Target sequence, an acyl dehydratase from Eubacteriales: MDYGNSIKKWEEFNVGDSTKYAKTITSADIVIWCGLTGDMNPIHLDREYSRKTQFKDIIVPGIYVLGFISATLGKILGSIYASQTVRFTKPVYVNDTISAESTIIDKLENKRMLKLHTRCANQNEETVLDGEALLYIPRP

Starting sequence, a 79-residue minibinder: SSLAETMNRYGLFAIRNGNSVIYYFPYEEDGVPAVLVFFSSDDGLMSEEEIARFVERFEELREEEGMSADEAVERIYSE

Backbone model:
């Protein structure tokens, strides 16, 4: 018998329900991400290059930070991540602690889709990422 | 293929990870860099053709009707 590990039924999702994930970003994380994706932009990898930019240091790829939202959504077992709008509202640096939260703000009954507000904040509680996700919840 | 043509026309980018592909369309909203993202897999919700049509409609709603990105996405899913 499966206690608390089961796929939630559509009726069990409520507006206001949320999931969270947090991580302190390391330089190893960035190197691994760039290697996996092929994104070799020196703004993510080369400190001397990045020091001369408006950011003054290596910045974390925005899509990598969006991965933390994916981690929050992955806790909704059986869901299908359909689409995401996302705005990158502040730069993220190595050693930032990023807190991701996804909150159900609507249930689209006729499409069986959850609409979630998705936000990441840094250690100073400043929003660095903001957007909306749509998740499809299949029928059992 | 037709998705490759759409990527070239609309500036879509893809990140490949095994059998999964992430498609993203960069745009700007009120001076803030932003991305519309689709997740594709063997079990994905949308075909490549559907993604292409979605991006075309998204850009139309934002440019011609002045919708925010979030409004445009909701409109398209309602159609």
């Amino acid at each position: 018998m499966d206690y608390g590990n089961s796929i939630k039924k559509w009726e069990e999702f409520n507006v206001g329900d949320s999931t969270k994930y947090a991580k302190t970003i390391t330089s190893a994380d960035i190197v691994i991400w760039c290697g996996l994706t092929g994104d070799m932009n020196p703004i993510h990898l080369d400190r001397e290059y990045s020091r001369k930019t408006q950011f003054k240091d290596i910045i974390v790829p925005g899509i990598y930070v969006l991965g933390f939202i994916s981690a929050t959504l992955g806790k909704i077992l059986g869901s299908i991540y359909a689409s995401q709008t996302v705005r990158f509202t502040k730069p993220v640096y190595v050693n930032d602690t990023i807190s991701a939260e996804s909150t159900i703000i609507d249930k689209l009954e006729n499409k069986r889709m959850l609409k979630l507000h998705t936000r990441c904040a840094n250690q100073n509680e400043e929003t660095v990422l903001d957007g909306e996700a749509l998740l499809y919840i299949p029928r059992p | 293929s037709s998705l490759a043509e759409t990527m070239n026309r609309y500036g879509l980018f893809a990140i490949r990870n095994g059998n999964s592909v992430i498609y993203y369309f960069p745009y700007e909203e009120d001076g803030v860099p932003a991305v519309l993202v689709f997740f594709s897999s063997d079990d994905g919700l949308m075909s490549e053709e559907e993604i292409a049509r979605f991006v075309e409609r998204f850009e139309e709603l934002r440019e011609e009707e002045g919708m925010s990105a979030d409004e445009a996405v909701e409109r398209i899913y309602s159609e």

The site centred on the target strand from Ile80 to Phe88. The binder's third strand paired with it through backbone hydrogen bonds, while its third helix met target side chains including Thr85, Lys115 and Glu132. All structures and outcomes here were computed predictions, not experimental results. Each mutant was compared with its parent, the best design up to that point.

## Mutant 1

With glutamate in place of both Met46 and Tyr77, the prediction honestly looked like a large step backward. No reliable pose emerged. Met46 had made no steady contact, but Tyr77 had hydrogen-bonded to target Ser83 and rested against target Met113 and Leu134. A charge probably suited that greasy patch poorly, though neither mutation was tested alone.

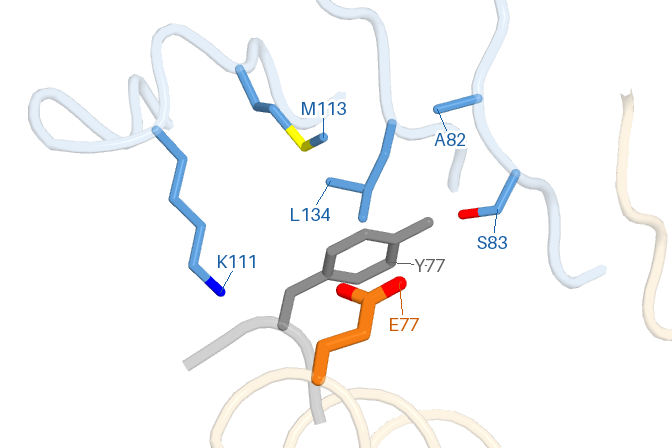
Glutamate in place of Tyr77 near target Ser83, Met113 and Leu134, with the old side chain gray, the new one orange and target residues blue. The close-ups each come from a single predicted structure, whose polar contacts are dashed; the discussion ignores those that don't recur across predictions.

## Mutant 2

Asparagine in place of Leu45, phenylalanine in place of Tyr77: predicted looser than the parent. The binder's placement became uncertain. Loop residue Leu45 had lain against target Ile80, Ala82 and Tyr136. Making it polar may have hurt, as may removing the Tyr77 hydroxyl that could bond to target Ser83.

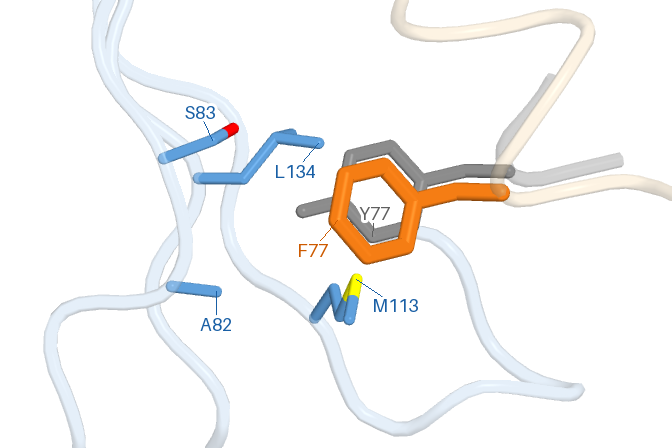
Phenylalanine in place of Tyr77 near target Ser83, Met113 and Leu134.

## Mutant 3

The mutant with valine in place of Ala34 and tryptophan in place of Phe39 was a far weaker predicted binder. It had no dependable pose. The original strand residues had touched target Arg87 and Tyr81, respectively, and extra bulk at either might have disturbed the pairing.

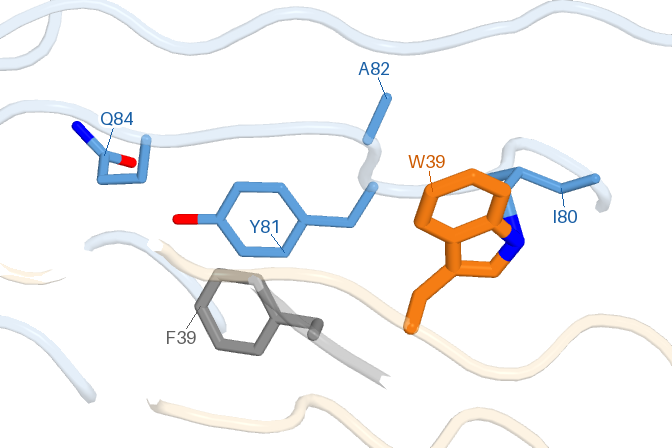
Tryptophan in place of Phe39 near target Tyr81 and Ala82.

## Mutant 4

Phenylalanine in place of Pro33, with asparagine in place of Leu36, looked like a major setback in the prediction. The complex could not be modelled confidently. Pro33 had shared a backbone hydrogen bond with target Phe88, while Leu36 had only grazed target Gln84 and Thr85. Either mutation might have unsettled the binder's own strand.

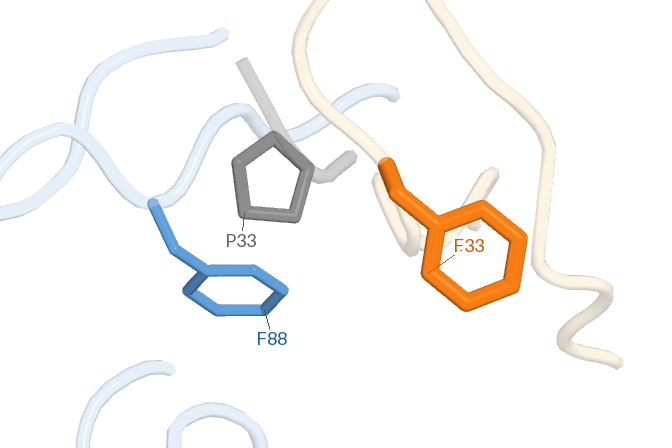
Phenylalanine in place of Pro33 near target Phe88, overlaid on the parent's pose.

## Mutant 5

Phenylalanine in place of Pro33, valine in place of Ala34: binding expected to be far looser. Again no pose was trustworthy. Both mutations added bulk beside target Arg87 and Phe88, suggesting crowding without showing which mattered.

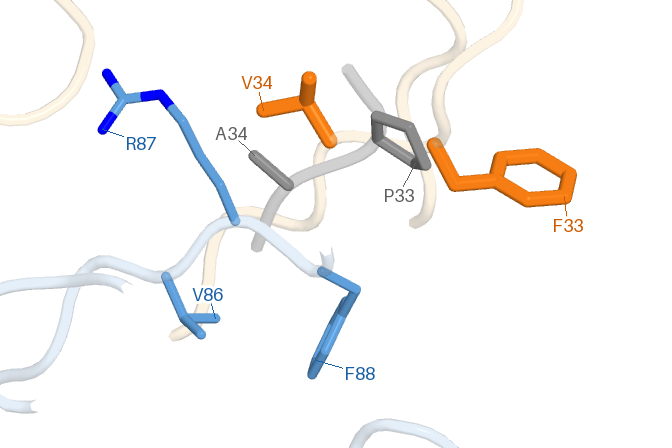
Phenylalanine in place of Pro33 and valine in place of Ala34 near target Arg87 and Phe88.

## Mutant 6

With alanine in place of Val35 and proline in place of Leu45, the mutant was a stronger predicted binder and became the parent. Ala35 kept the backbone bond to target Val86 but gave up packing against target Phe88. Pro45 retained the loop's contacts, and binder Val37 reached target Leu66. A smaller side chain may have let the strand settle, or proline may have stiffened the loop.

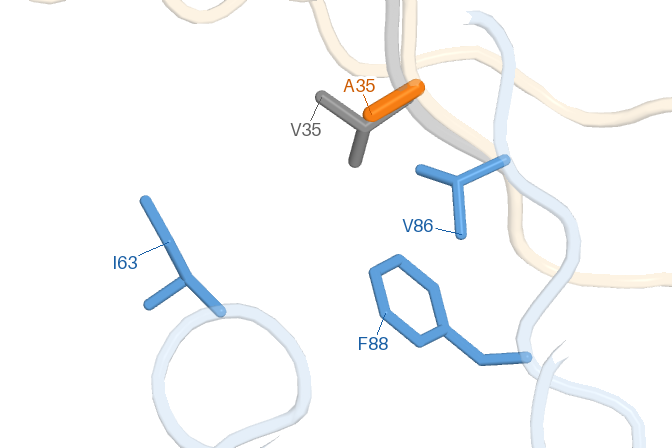
Alanine in place of Val35 near target Ile63, Val86 and Phe88.

## Mutant 7

Phenylalanine in place of Tyr27, with serine in place of Ala34, honestly looked like a wash in the prediction, so the parent stayed. Position 27 lost its faint touch on target Thr85, and Ser34, still small, kept contact with target Arg87. Elsewhere, binder Val37, Phe38 and Pro45 lost packing against target Leu66, Ser83 and Ala82, respectively, while binder Phe39 picked up the latter two.

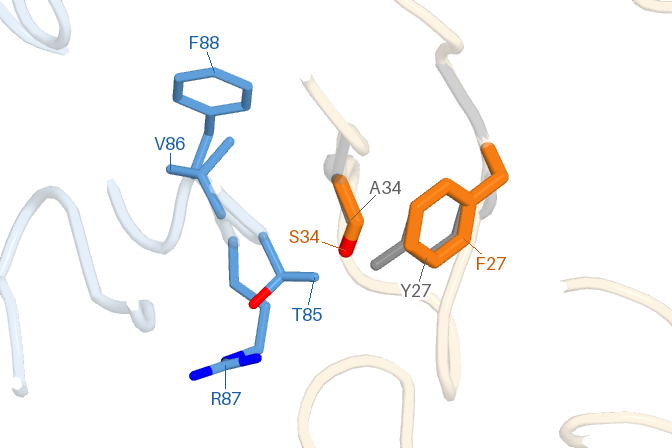
Serine in place of Ala34 and phenylalanine in place of Tyr27 near target Thr85 and Arg87.

## Mutant 8

Histidine in place of Phe39, lysine in place of Glu74: predicted far looser than the parent. No convincing pose was found. Histidine offered target Tyr81 a smaller, more polar ring, and lysine reversed the charge that had paired with target Lys115. Both could have contributed.

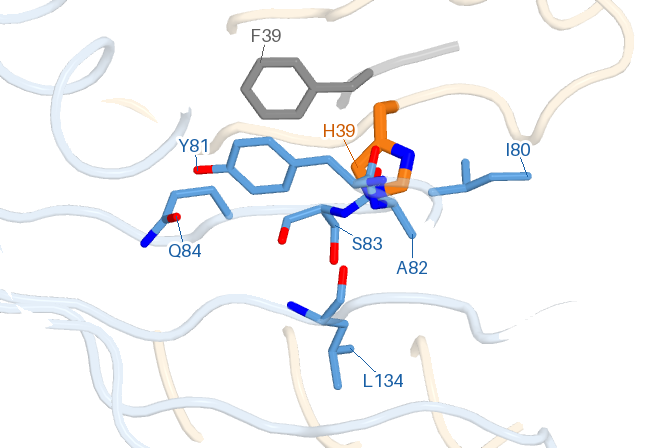
Histidine in place of Phe39 near target Tyr81, Ala82 and Ser83, overlaid on the parent's pose.

## Mutant 9

The mutant with serine in place of Pro33 and glycine in place of Ala35 was a weaker predicted binder. The backbone bonds to target Phe88 and Val86 survived, and other shifts resembled those of mutant 7, so contacts explained little. Both mutations allowed more backbone freedom, which may have made the strand costlier to order.

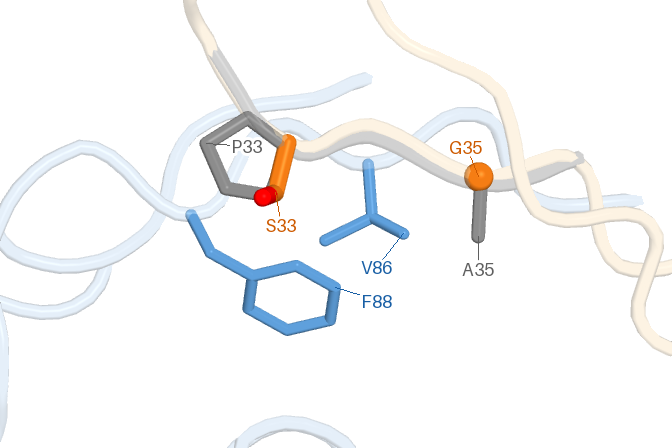
Glycine in place of Ala35 and serine in place of Pro33 near target Val86 and Phe88.

## Mutant 10

Isoleucine in place of Leu36, with lysine in place of Glu74, looked like a step backward in predicted binding. Ile36 gained packing against target Thr85, but position 74 lost its salt bridge to target Lys115, and binder Glu29 lost its own to target Arg87. The missing charge pairs plausibly outweighed the added packing.

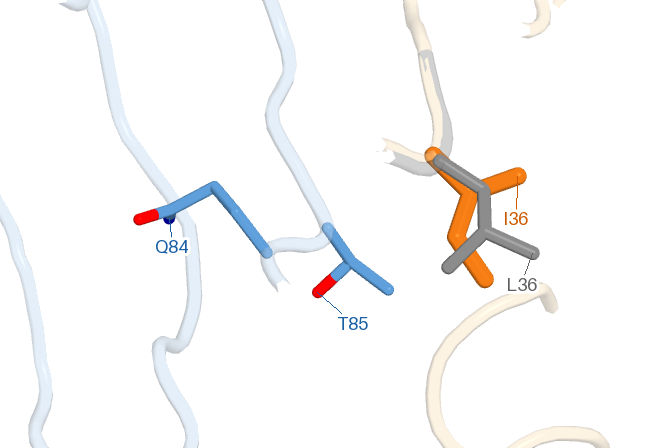
Isoleucine in place of Leu36 near target Gln84 and Thr85.

## Mutant 11

Leucine in place of Ala35, aspartate in place of Glu74: computed to bind far more loosely. Leu35 kept the backbone bond and added packing against target Val86 and Phe88. Asp74 still paired with target Lys115 but sat near the like-charged target Glu132. Repulsion there, or excess bulk at position 35, may have outweighed the new contacts.

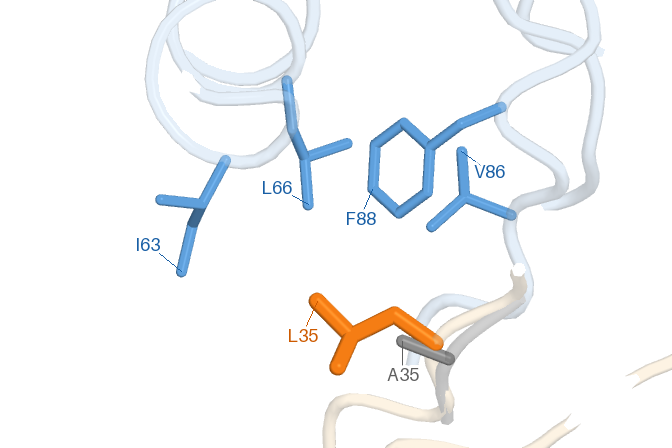
Leucine in place of Ala35 near target Ile63, Leu66, Val86 and Phe88.

## Mutant 12

With tryptophan in place of Phe39 and arginine in place of Ala69, the mutant was a much weaker predicted binder. Its pose was unresolved. Phe39 had leaned on target Tyr81, and helix residue Ala69 had just brushed target Thr85. Either spot may have lacked room for a larger side chain.

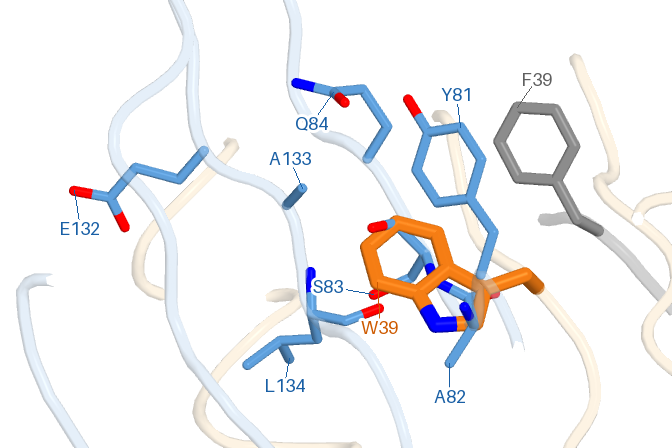
Tryptophan in place of Phe39 near target Tyr81, Ala82 and Ser83, overlaid on the parent's pose.

## Mutant 13

Methionine in place of Ala34, with leucine in place of Phe39, looked like a large predicted loss. The binder could not be placed reliably. A long side chain beside target Arg87 and the loss of an aromatic partner for target Tyr81 were both plausible causes.

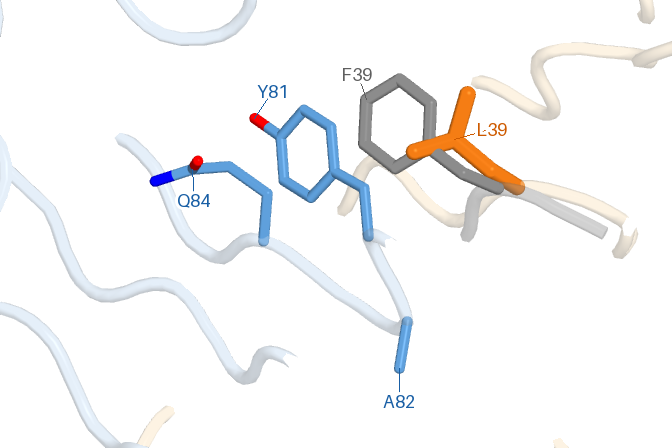
Leucine in place of Phe39 near target Tyr81, Ala82 and Gln84.

## Mutant 14

Leucine in place of both Val37 and Ala69: binding expected to be far looser. No credible complex resulted. Val37 had touched target Leu66 and shared a backbone bond with target Gln84. Leucine, less suited to strands, might have weakened that pairing, or at position 69 crowded target Thr85.

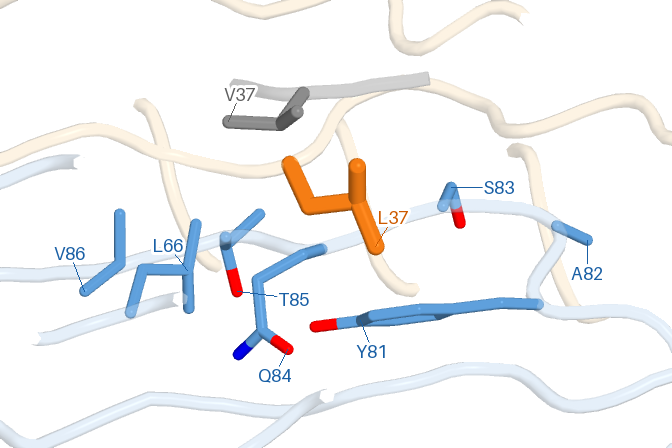
Leucine in place of Val37 near target Leu66 and Gln84, overlaid on the parent's pose.

## Mutant 15

The mutant with tyrosine in place of Ser40 and asparagine in place of Asp70 was a stronger predicted binder and became the parent. Asn70 kept the hydrogen bond to target Thr85 and the packing against target Glu132, shedding both the like-charge encounter with that glutamate and a salt bridge to target Arg87. Binder Val32 and Pro45 gained contact with target Arg87 and Met113, respectively, while binder Val37 left target Leu66. Relief of repulsion was a plausible reason, although Tyr40, which like the serine made no steady target contact, could have helped indirectly.

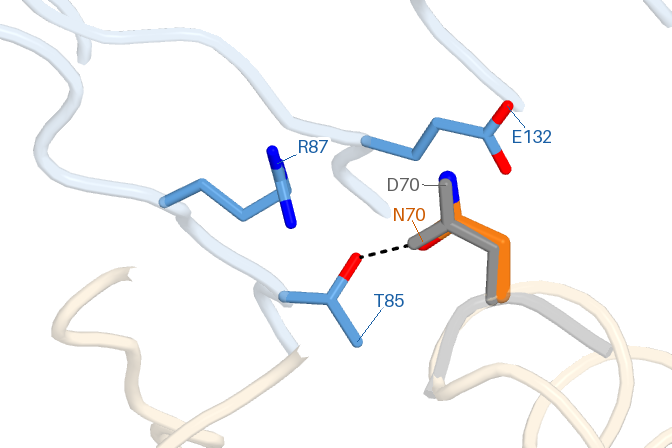
Asparagine in place of Asp70 near target Thr85, Arg87 and Glu132.

## Mutant 16

Histidine in place of Tyr24, with glutamine in place of Tyr27, honestly looked like a big step backward in the prediction. It yielded no reliable pose. Tyr24 had rested against target Ile63, while Tyr27 had only skimmed target Thr85. These second-strand rings may also have supported the binder's fold.

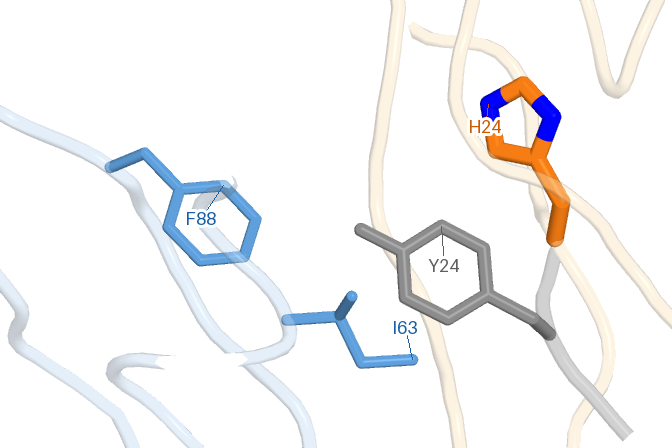
Histidine in place of Tyr24 near target Ile63 and Phe88, overlaid on the parent's pose.

## The final design

Mutant 15 was the best overall: SSLAETMNRYGLFAIRNGNSVIYYFPYEEDGVPAALVFFYSDDGPMSEEEIARFVERFEELREEEGMSANEAVERIYSE

It carried Ala35, Tyr40, Pro45 and Asn70, had a confidently modelled interface, and was predicted to bind far better than the start.

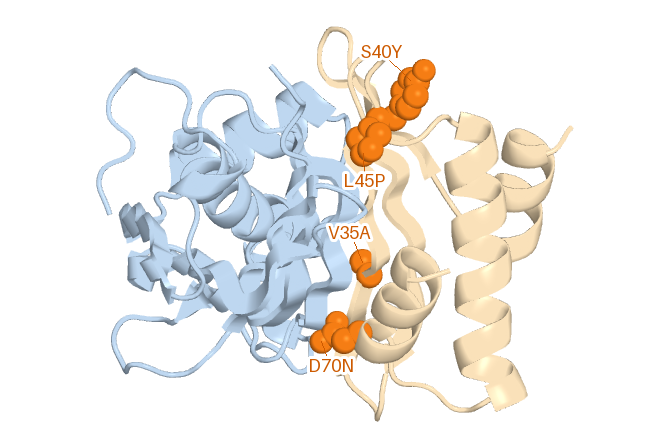
The final complex, with the target pale blue, the binder pale orange and side chains that differ from the start as orange spheres.

## What the predictions favored

The predictions favored a binder strand whose positions 33, 35, 37 and 39 made backbone bonds to target Phe88, Val86, Gln84 and Ala82, respectively. The preferred side chains were proline at 33, a small residue at 34, alanine at 35, valine at 37 and phenylalanine at 39, against target Tyr81.

Around that strand, they favored binder Tyr24 against target Ile63, nonpolar Pro45 against target Met113 and Tyr136, and Tyr77 bonding to target Ser83 while covering target Leu134. The helix did best with a neutral hydrogen-bonding residue at 70 and glutamate at 74, facing target Lys115.

Mutants fared worse with added bulk along the paired strand, glycine at 35, lysine or aspartate at 74, large residues at 69, or replacements for the aromatics at 24, 39 and 77. Because mutations always came in pairs, each single-position preference remained an inference.